The target is a STAS domain-containing protein from Maribacter.

Target sequence: MKINIIVLLIKNKPNKIMATEIKEINGMFQIVGSITSANCHAIKSHLESTLVTGKDLLLSIEKVISIDASGAFILEALYKKAGLENLVISIFGLENDDIQEVMSTTKTRYILSNDRV

Starting binder sequence: DLSEDERIVRLIIRKIRSTPRLSLRAMLIYLRWLFSNSRIEPEDVESFIRLIERKAKPKDRRKIRRIIRRYANQYNRRRGGGGRRRVRIAAA

This is the structural model for those sequences.
């Protein structure tokens, strides 16, 4: 049964209600939906436009209902890029139970709680 | 919407509490957001300011106090007189 479940997850397309939106509310960006290999590069490119202008970024993933390893690594890449450019990206996701296991397994959860000392 | 602004404030407060010390740039981001949002009550703004000051590195305290004072003055002007409570910054 586990083999069938893994194959099913690989074959199934993401839930269509998980079409991803990026909203900006009072200077905070929110991602609503999923962050997966299918869309993570588009998400990264959109958010990078803010960093390219030399502006810090506030980003909430508290309303993300699904993330995979590719999604987690893209968020970490944004976090590291900001640090290299002496900018701050502050990512809010500590209350979102749907992302914690993937971010723990990929060792990216630290980006949700760390600011530079 | 009021509940969304309150959620954002709560998210920021939790992040600050989980952080031992804030960098100057992080403090500026949170302060800039806070003082741009006139829908947050002055009492909550004052509490937020006190939290920021506690988390500031000693070397940054004088600068952050000066910046807070400037933002608070601008915030109070934007709210107008209208009988509304003003944000007060204690001399420290």
């Amino acid at each position: 049964m586990k083999i069938n479940i893994i194959v099913l997850l690989i074959k199934n397309k993401p839930n269509k209600i998980m079409a991803t939106e990026i909203k900006e509310i009072n200077g905070m960006f929110q991602i609503v939906g999923s962050i997966t290999s299918a869309n993570c590069h588009a998400i990264k490119s959109h958010l990078e436009s803010t960093l390219v202008t030399g502006k810090d970024l506030l980003l909430s993933i508290e309303k993300v209902i699904s993330i995979d390893a590719s999604g987690a690594f893209i968020l970490e890449a944004l976090y590291k890029k900001a640090g290299l450019e002496n900018l701050v990206i502050s990512i809010f996701g500590l209350e979102n139970d749907d992302i914690q296991e993937v971010m723990s397994t990929t060792k990216t959860r630290y980006i949700l709680s760390n600011d530079r000392v | 919407d009021l509940s969304e602004d309150e959620r954002i404030v709560r998210l920021i407060i939790r992040k600050i509490r989980s952080t031992p010390r804030l960098s100057l740039r992080a403090m500026l981001i949170y302060l800039r957001w806070l003082f741009s949002n006139s829908r947050i009550e002055p009492e909550d703004v004052e509490s937020f300011i006190r939290l920021i000051e506690r988390k500031a590195k000693p070397k940054d305290r004088r600068k952050i106090r000066r910046i807070i004072r400037r933002y608070a003055n601008q915030y109070n002007r934007r709210r107008g007189g209208g009988g509304r409570r003003r944000v007060r910054i204690a001399a420290a």

All structures and outcomes described here are computed predictions, plausible but unverified by measurement.

## Mutant 1: L22K and N37F

The first mutant of the binder carries L22K and N37F, and its predicted binding is weaker than that of the parent sequence, meaning the best design so far. In the parent, loop residues L22 and N37 only graze target D115 and N26, respectively. The mutant cannot be placed reliably on the target, and such marginal contacts do not explain why.

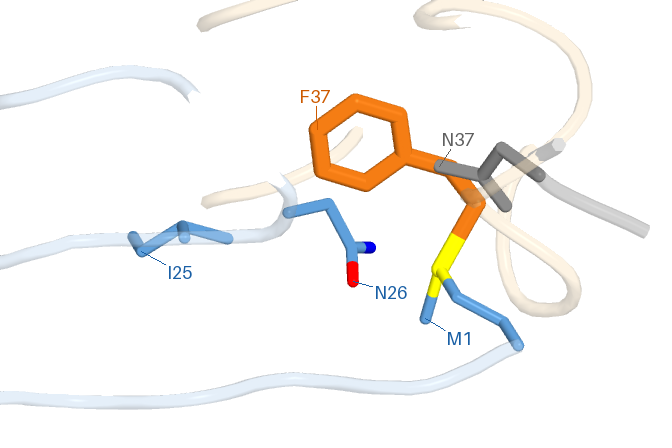
N37F near target M1, I25 and N26, with the old side chain in gray, the new one in orange and target residues in blue. Throughout, dashed lines are the polar contacts of just the one model drawn; only those that persist from model to model count as bonds in the text.

## Mutant 2: L11F and L22Q

Versus the parent sequence, L11F with L22Q is predicted to bind far worse. Binder L11, in helix 1, rests against target E62 and F92, whereas L22 is peripheral. No dependable bound arrangement emerges. A rigid phenyl ring may fit poorly in the leucine's space, although the loop mutation could also contribute.

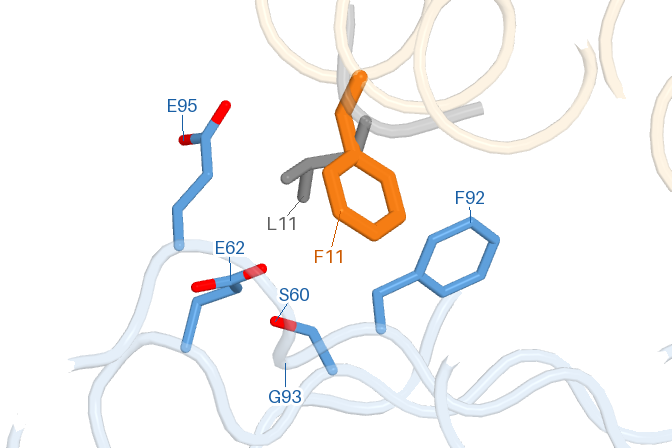
L11F overlaid on the parent's pose, with target S60, E62, F92 and E95.

## Mutant 3: I8E and L11W

After I8E and L11W, the binder shows a large predicted loss in affinity relative to the parent sequence, and its position becomes uncertain. Binder I8 normally makes a hydrophobic contact with target M28. Glutamate would put a charge against that nonpolar side chain, while tryptophan may crowd target E62 and F92.

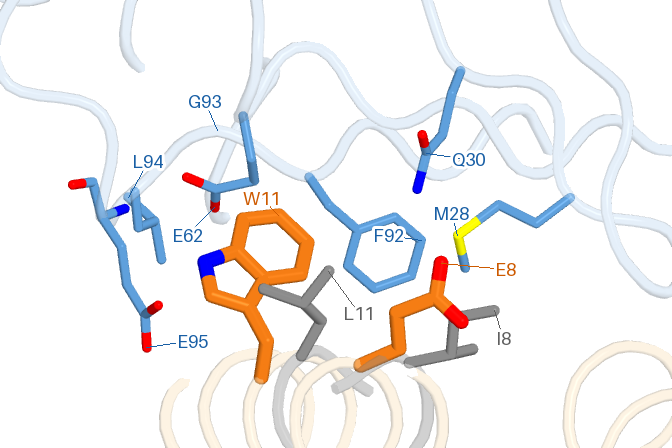
L11W and I8E overlaid on the parent's pose, with target M28, Q30, E62 and F92.

## Mutant 4: A26H and N37S

Incorporating A26H and N37S is expected to boost affinity greatly. In binder helix 2, A26 touches target D115, whereas the larger, polar H26 lies against target V88 and hydrogen-bonds to N114. Binder S37, like the asparagine before it, only brushes target N26.

Elsewhere, binder E4 gains a salt bridge to target K63, I12 reaches target M28, and K15 gains a hydrogen bond to target S90. Hydrogen bonds from binder Y30 to target D115 and from W33 to the target N26 backbone are lost. The gain may reflect this broader adjustment, and neither mutation is tested alone. Both are carried forward in the new parent sequence.

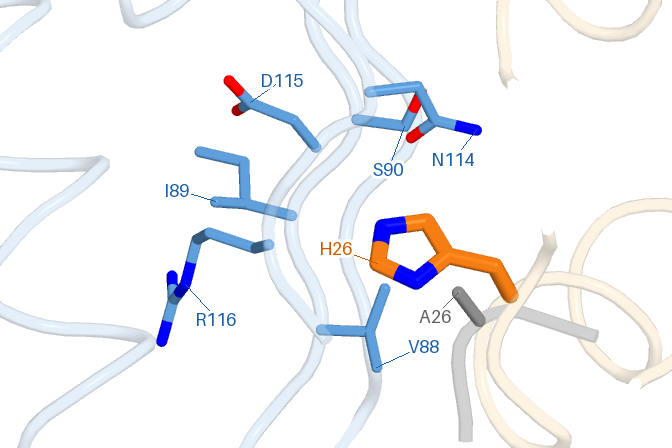
A26H with target V88, S90, N114 and D115.

## Mutant 5: I8Y and W33H

The next mutant combines I8Y and W33H, and its modelled binding is much weaker than that of the parent sequence. Binder I8 contacts target I25 and M28, while W33 covers target N26, M28 and L58 and hydrogen-bonds to the I25 backbone. The mutant has no well-defined binding mode. Both mutations border target M28, so a bulkier tyrosine and a smaller, more polar histidine may disrupt the same hydrophobic cluster.

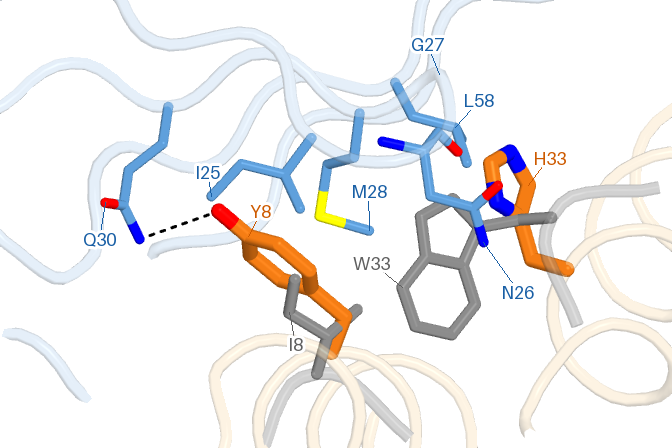
W33H and I8Y with target I25, N26, M28 and L58.

## Mutant 6: K15S and W33V

Compared with the parent sequence, K15S with W33V binds far worse in the prediction. Binder K15 hydrogen-bonds to target S90 and the backbone of I91 and L112, and lies along F92, S113 and N114. Serine is probably too short to reach these partners, and valine lacks both the broad ring and the side-chain hydrogen-bond donor of binder W33. No reliable complex is obtained.

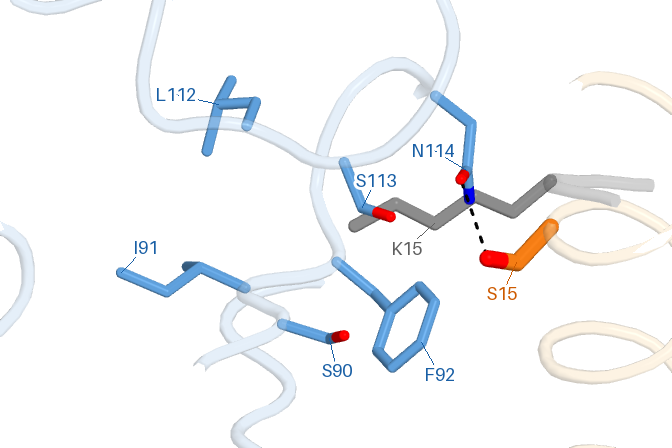
K15S with target S90, I91, F92 and L112.

## Mutant 7: R14L and H26Y

With R14L and H26Y, the binder loses predicted affinity relative to the parent sequence. Binder L14 still touches target E95 but cannot form the arginine's salt bridge. Binder Y26 contacts target V88 and S90 without the histidine's hydrogen bond to N114. In addition, binder K15 loses its bond to target S90, and W33 trades contact with target M28 for a bond to the N26 backbone. The lost interactions plausibly outweigh the new ones.

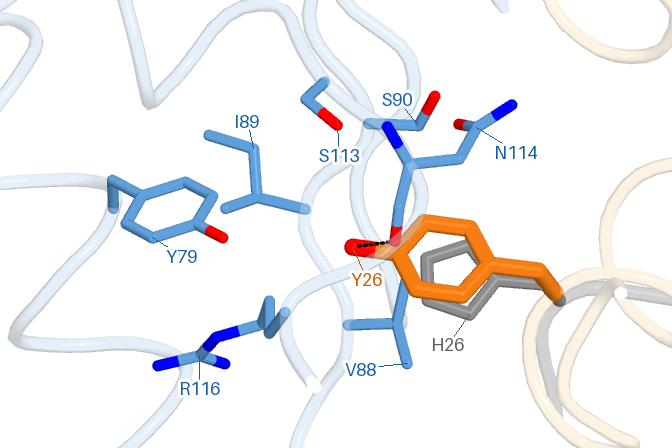
H26Y with target V88, S90 and N114.

## Mutant 8: D5S and R25E

Introducing D5S and R25E is predicted to reduce affinity sharply. In the parent sequence, D5 hydrogen-bonds to target N26, while R25 forms a salt bridge with target D56, bonds to the N86 backbone and leans on V88. The mutant's placement is unresolved, but glutamate would be expected to repel target D56. The shorter serine may add to the loss.

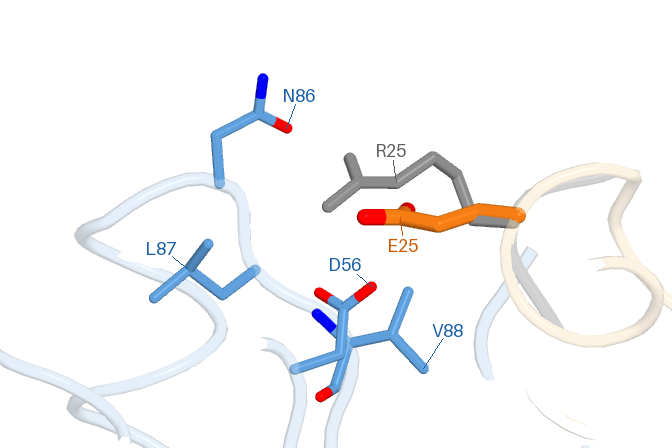
R25E overlaid on the parent's pose, with target D56, N86, L87 and V88.

## Mutant 9: E4W and S23G

For the mutant with E4W and S23G, computed binding is much weaker than that of the parent sequence. Binder E4 touches target I25, hydrogen-bonds to Q30 and forms a salt bridge with K63. Tryptophan stays against target I25 and Q30 but makes neither polar interaction. Binder I8 also loses contact with target I25, and K15 with target L112 and N114. Binder position 23 has no persistent target contact in either form, although glycine could loosen its loop.

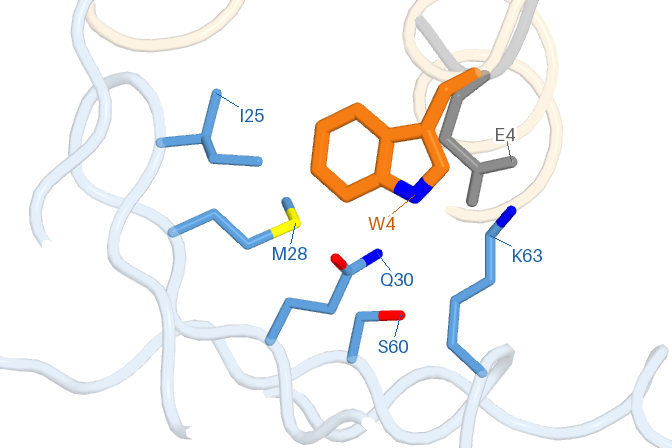
E4W with target I25, Q30 and K63, with the parent binder overlaid on the mutant's pose.

## Mutant 10: L11M and K15I

Versus the parent sequence, L11M with K15I is expected to bind far worse, and no trustworthy bound structure results. Methionine is a fairly conservative replacement for binder L11 beside target E62. Isoleucine, however, cannot supply the lysine's hydrogen bonds to target S90, I91 and L112. As in mutant 6, their loss is a plausible cause, though a second mutation again prevents a firm assignment.

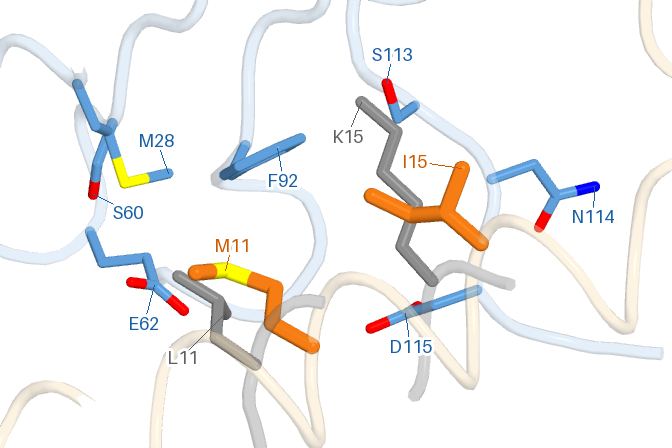
K15I and L11M with target E62, F92, S113 and N114.

## Mutant 11: E4D and R14K

After E4D and R14K, the binder shows a loss in modelled affinity relative to the parent sequence. Both mutations preserve charge, and binder K14 keeps the salt bridge to target E95. The shorter D4 still touches target I25 but loses the hydrogen bond to Q30 and the salt bridge to K63. This suggests that binder position 4 needs reach as well as negative charge.

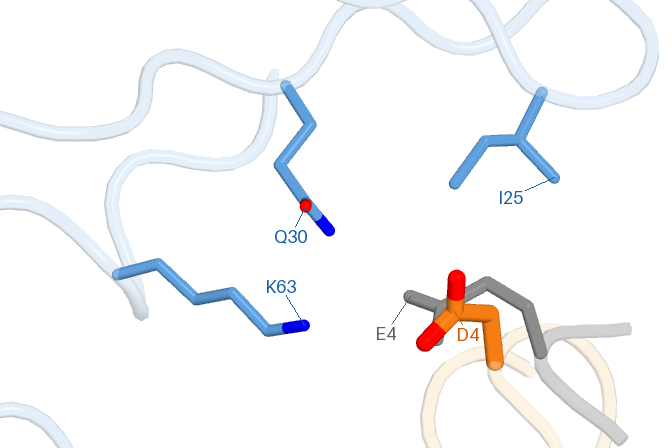
E4D with target I25, Q30 and K63.

## Mutant 12: D5E and I29L

Incorporating D5E and I29L is predicted to raise affinity. Binder E5 gives up the aspartate's hydrogen bond to target N26 and settles against I25. Binder L29 keeps the isoleucine's contacts with target D56 and L58 and also reaches V88, while binder R25 gains a further hydrogen bond to target N86. A closer fit with unchanged charge may account for the improvement. Both mutations are carried forward in the new parent sequence.

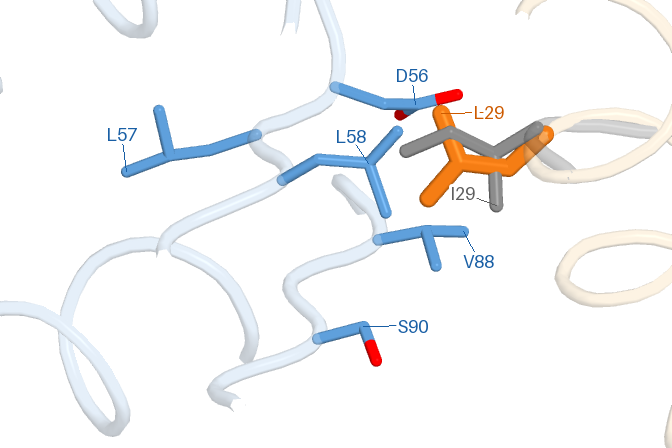
I29L with target D56, L58 and V88.

## Mutant 13: R14Y and R25V

This mutant pairs R14Y with R25V, and its predicted binding is far weaker than that of the parent sequence. Tyrosine cannot replace the salt bridge from binder R14 to target E95, and valine cannot reproduce the hydrogen bonds from binder R25 to target N86. Removing a polar anchor from both contacting helices may explain why the mutant finds no clear position on the target.

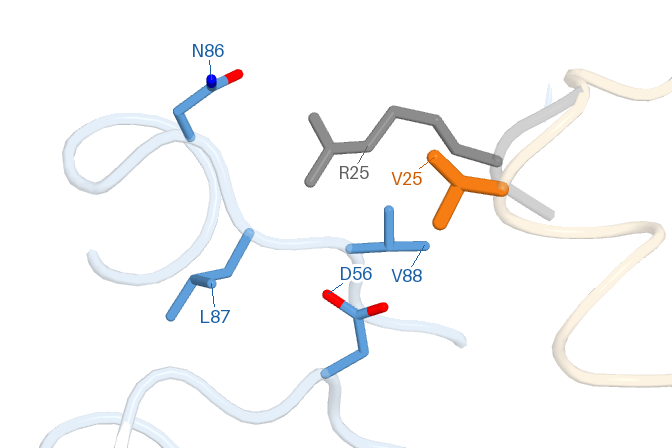
R25V overlaid on the parent's pose, with target D56, N86, L87 and V88.

## Mutant 14: T19I and S47E

Compared with the parent sequence, T19I with S47E is predicted to bind about equally well. Binder T19, in a loop, rests on target N114, whereas I19 only skims S113 and N114. Binder position 47, in helix 3, makes no lasting target contact before or after. Both sites appear to tolerate these mutations, but neither mutation is carried forward.

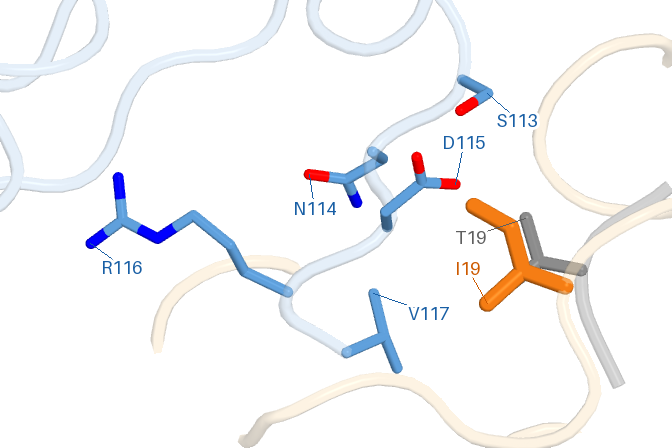
T19I with target S113, N114 and D115.

## Mutant 15: E4R and R25H

Following E4R and R25H, the binder shows a large drop in computed affinity from the parent sequence and cannot be positioned with confidence. Arginine would put a positive charge near target K63, the salt-bridge partner of binder E4. Histidine, shorter than binder R25 and mostly neutral, may fail to maintain its contacts with target N86, L87 and V88.

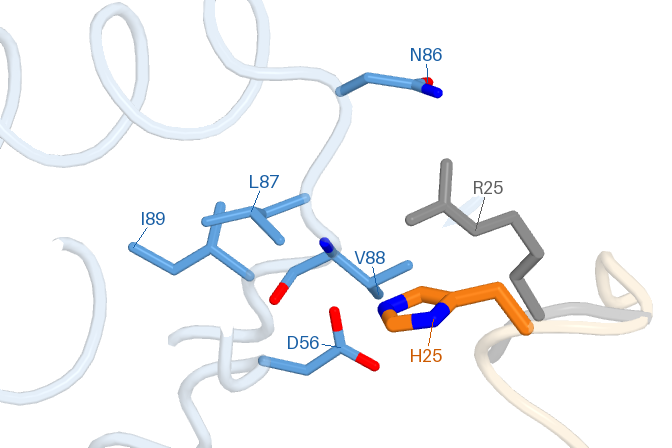
R25H overlaid on the parent's pose, with target D56, N86, L87 and V88.

## Mutant 16: E5D and L29Y

Introducing E5D and L29Y is expected to reduce affinity severely, leaving the bound arrangement undetermined. E5D restores the earlier aspartate, so this binder differs from mutant 4, which has a defined interface, only at position 29. That implicates the tyrosine, whose ring is probably too large for the site that leucine occupies among target D56, L58 and V88.

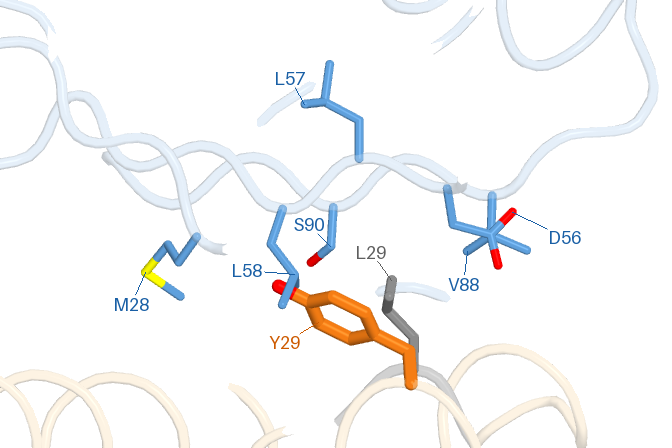
L29Y overlaid on the parent's pose, with target D56, L58 and V88.

## Mutant 17: E5H and S37E

With E5H and S37E in place, modelled binding is much weaker than that of the parent sequence. Binder H5 loses the glutamate's contact with target I25 and only grazes N26. Binder E37 hydrogen-bonds to target N26, as S37 does in this parent. Elsewhere, binder W33 loses its bond to the target I25 backbone and its contact with M28, and binder R7 comes close to the like-charged target K63. These indirect changes may account for much of the loss.

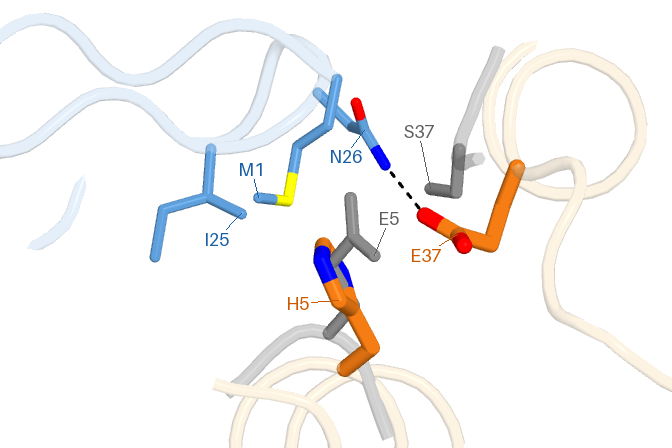
E5H and S37E with target M1, I25 and N26.

## What the predictions favor

The best design is mutant 12, which carries D5E, A26H, I29L and N37S. Its interface is modelled with confidence, and it is predicted to bind far better than the starting binder.

Final binder sequence: DLSEEERIVRLIIRKIRSTPRLSLRHMLLYLRWLFSSSRIEPEDVESFIRLIERKAKPKDRRKIRRIIRRYANQYNRRRGGGGRRRVRIAAA

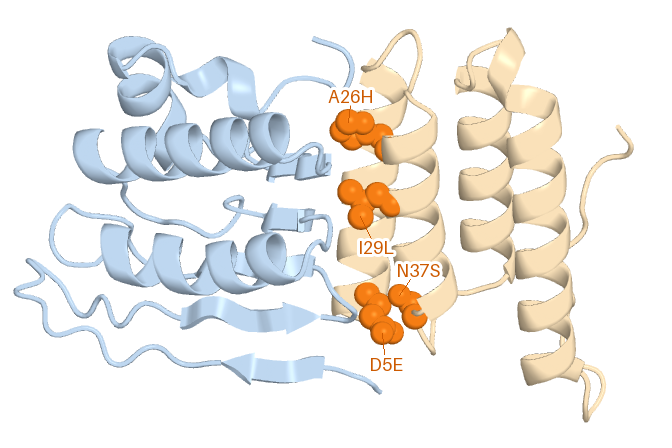
The whole final complex, with the target in pale blue, the binder in pale orange and side chains that differ from the start as orange spheres.

The predictions favor a binder whose helices cover the hydrophobic strand residues I25, M28, L58, V88 and F92 of the target. Binder I8, L11, I12 and L29 supply medium-sized aliphatic side chains, while Y30 and W33 add aromatic surfaces that also form hydrogen bonds.

Around this core, long charged side chains are favored on the binder: E4 for target Q30 and K63, R14 for target E95, K15 for target S90, D115 and the I91 backbone, and R25 for target N86. Binder R32, which is never mutated, pairs with target D56. The best design also places E5 against target I25, H26 against target V88 and D115, and S37 in a hydrogen bond with target N26.

The predictions disfavor aromatic residues at binder positions 8, 11 and 29, smaller replacements for W33, charge reversal at positions 4 and 25, and shortening or neutralizing the charged anchors. Because the mutations are made in pairs, most of these single-position preferences remain inferences.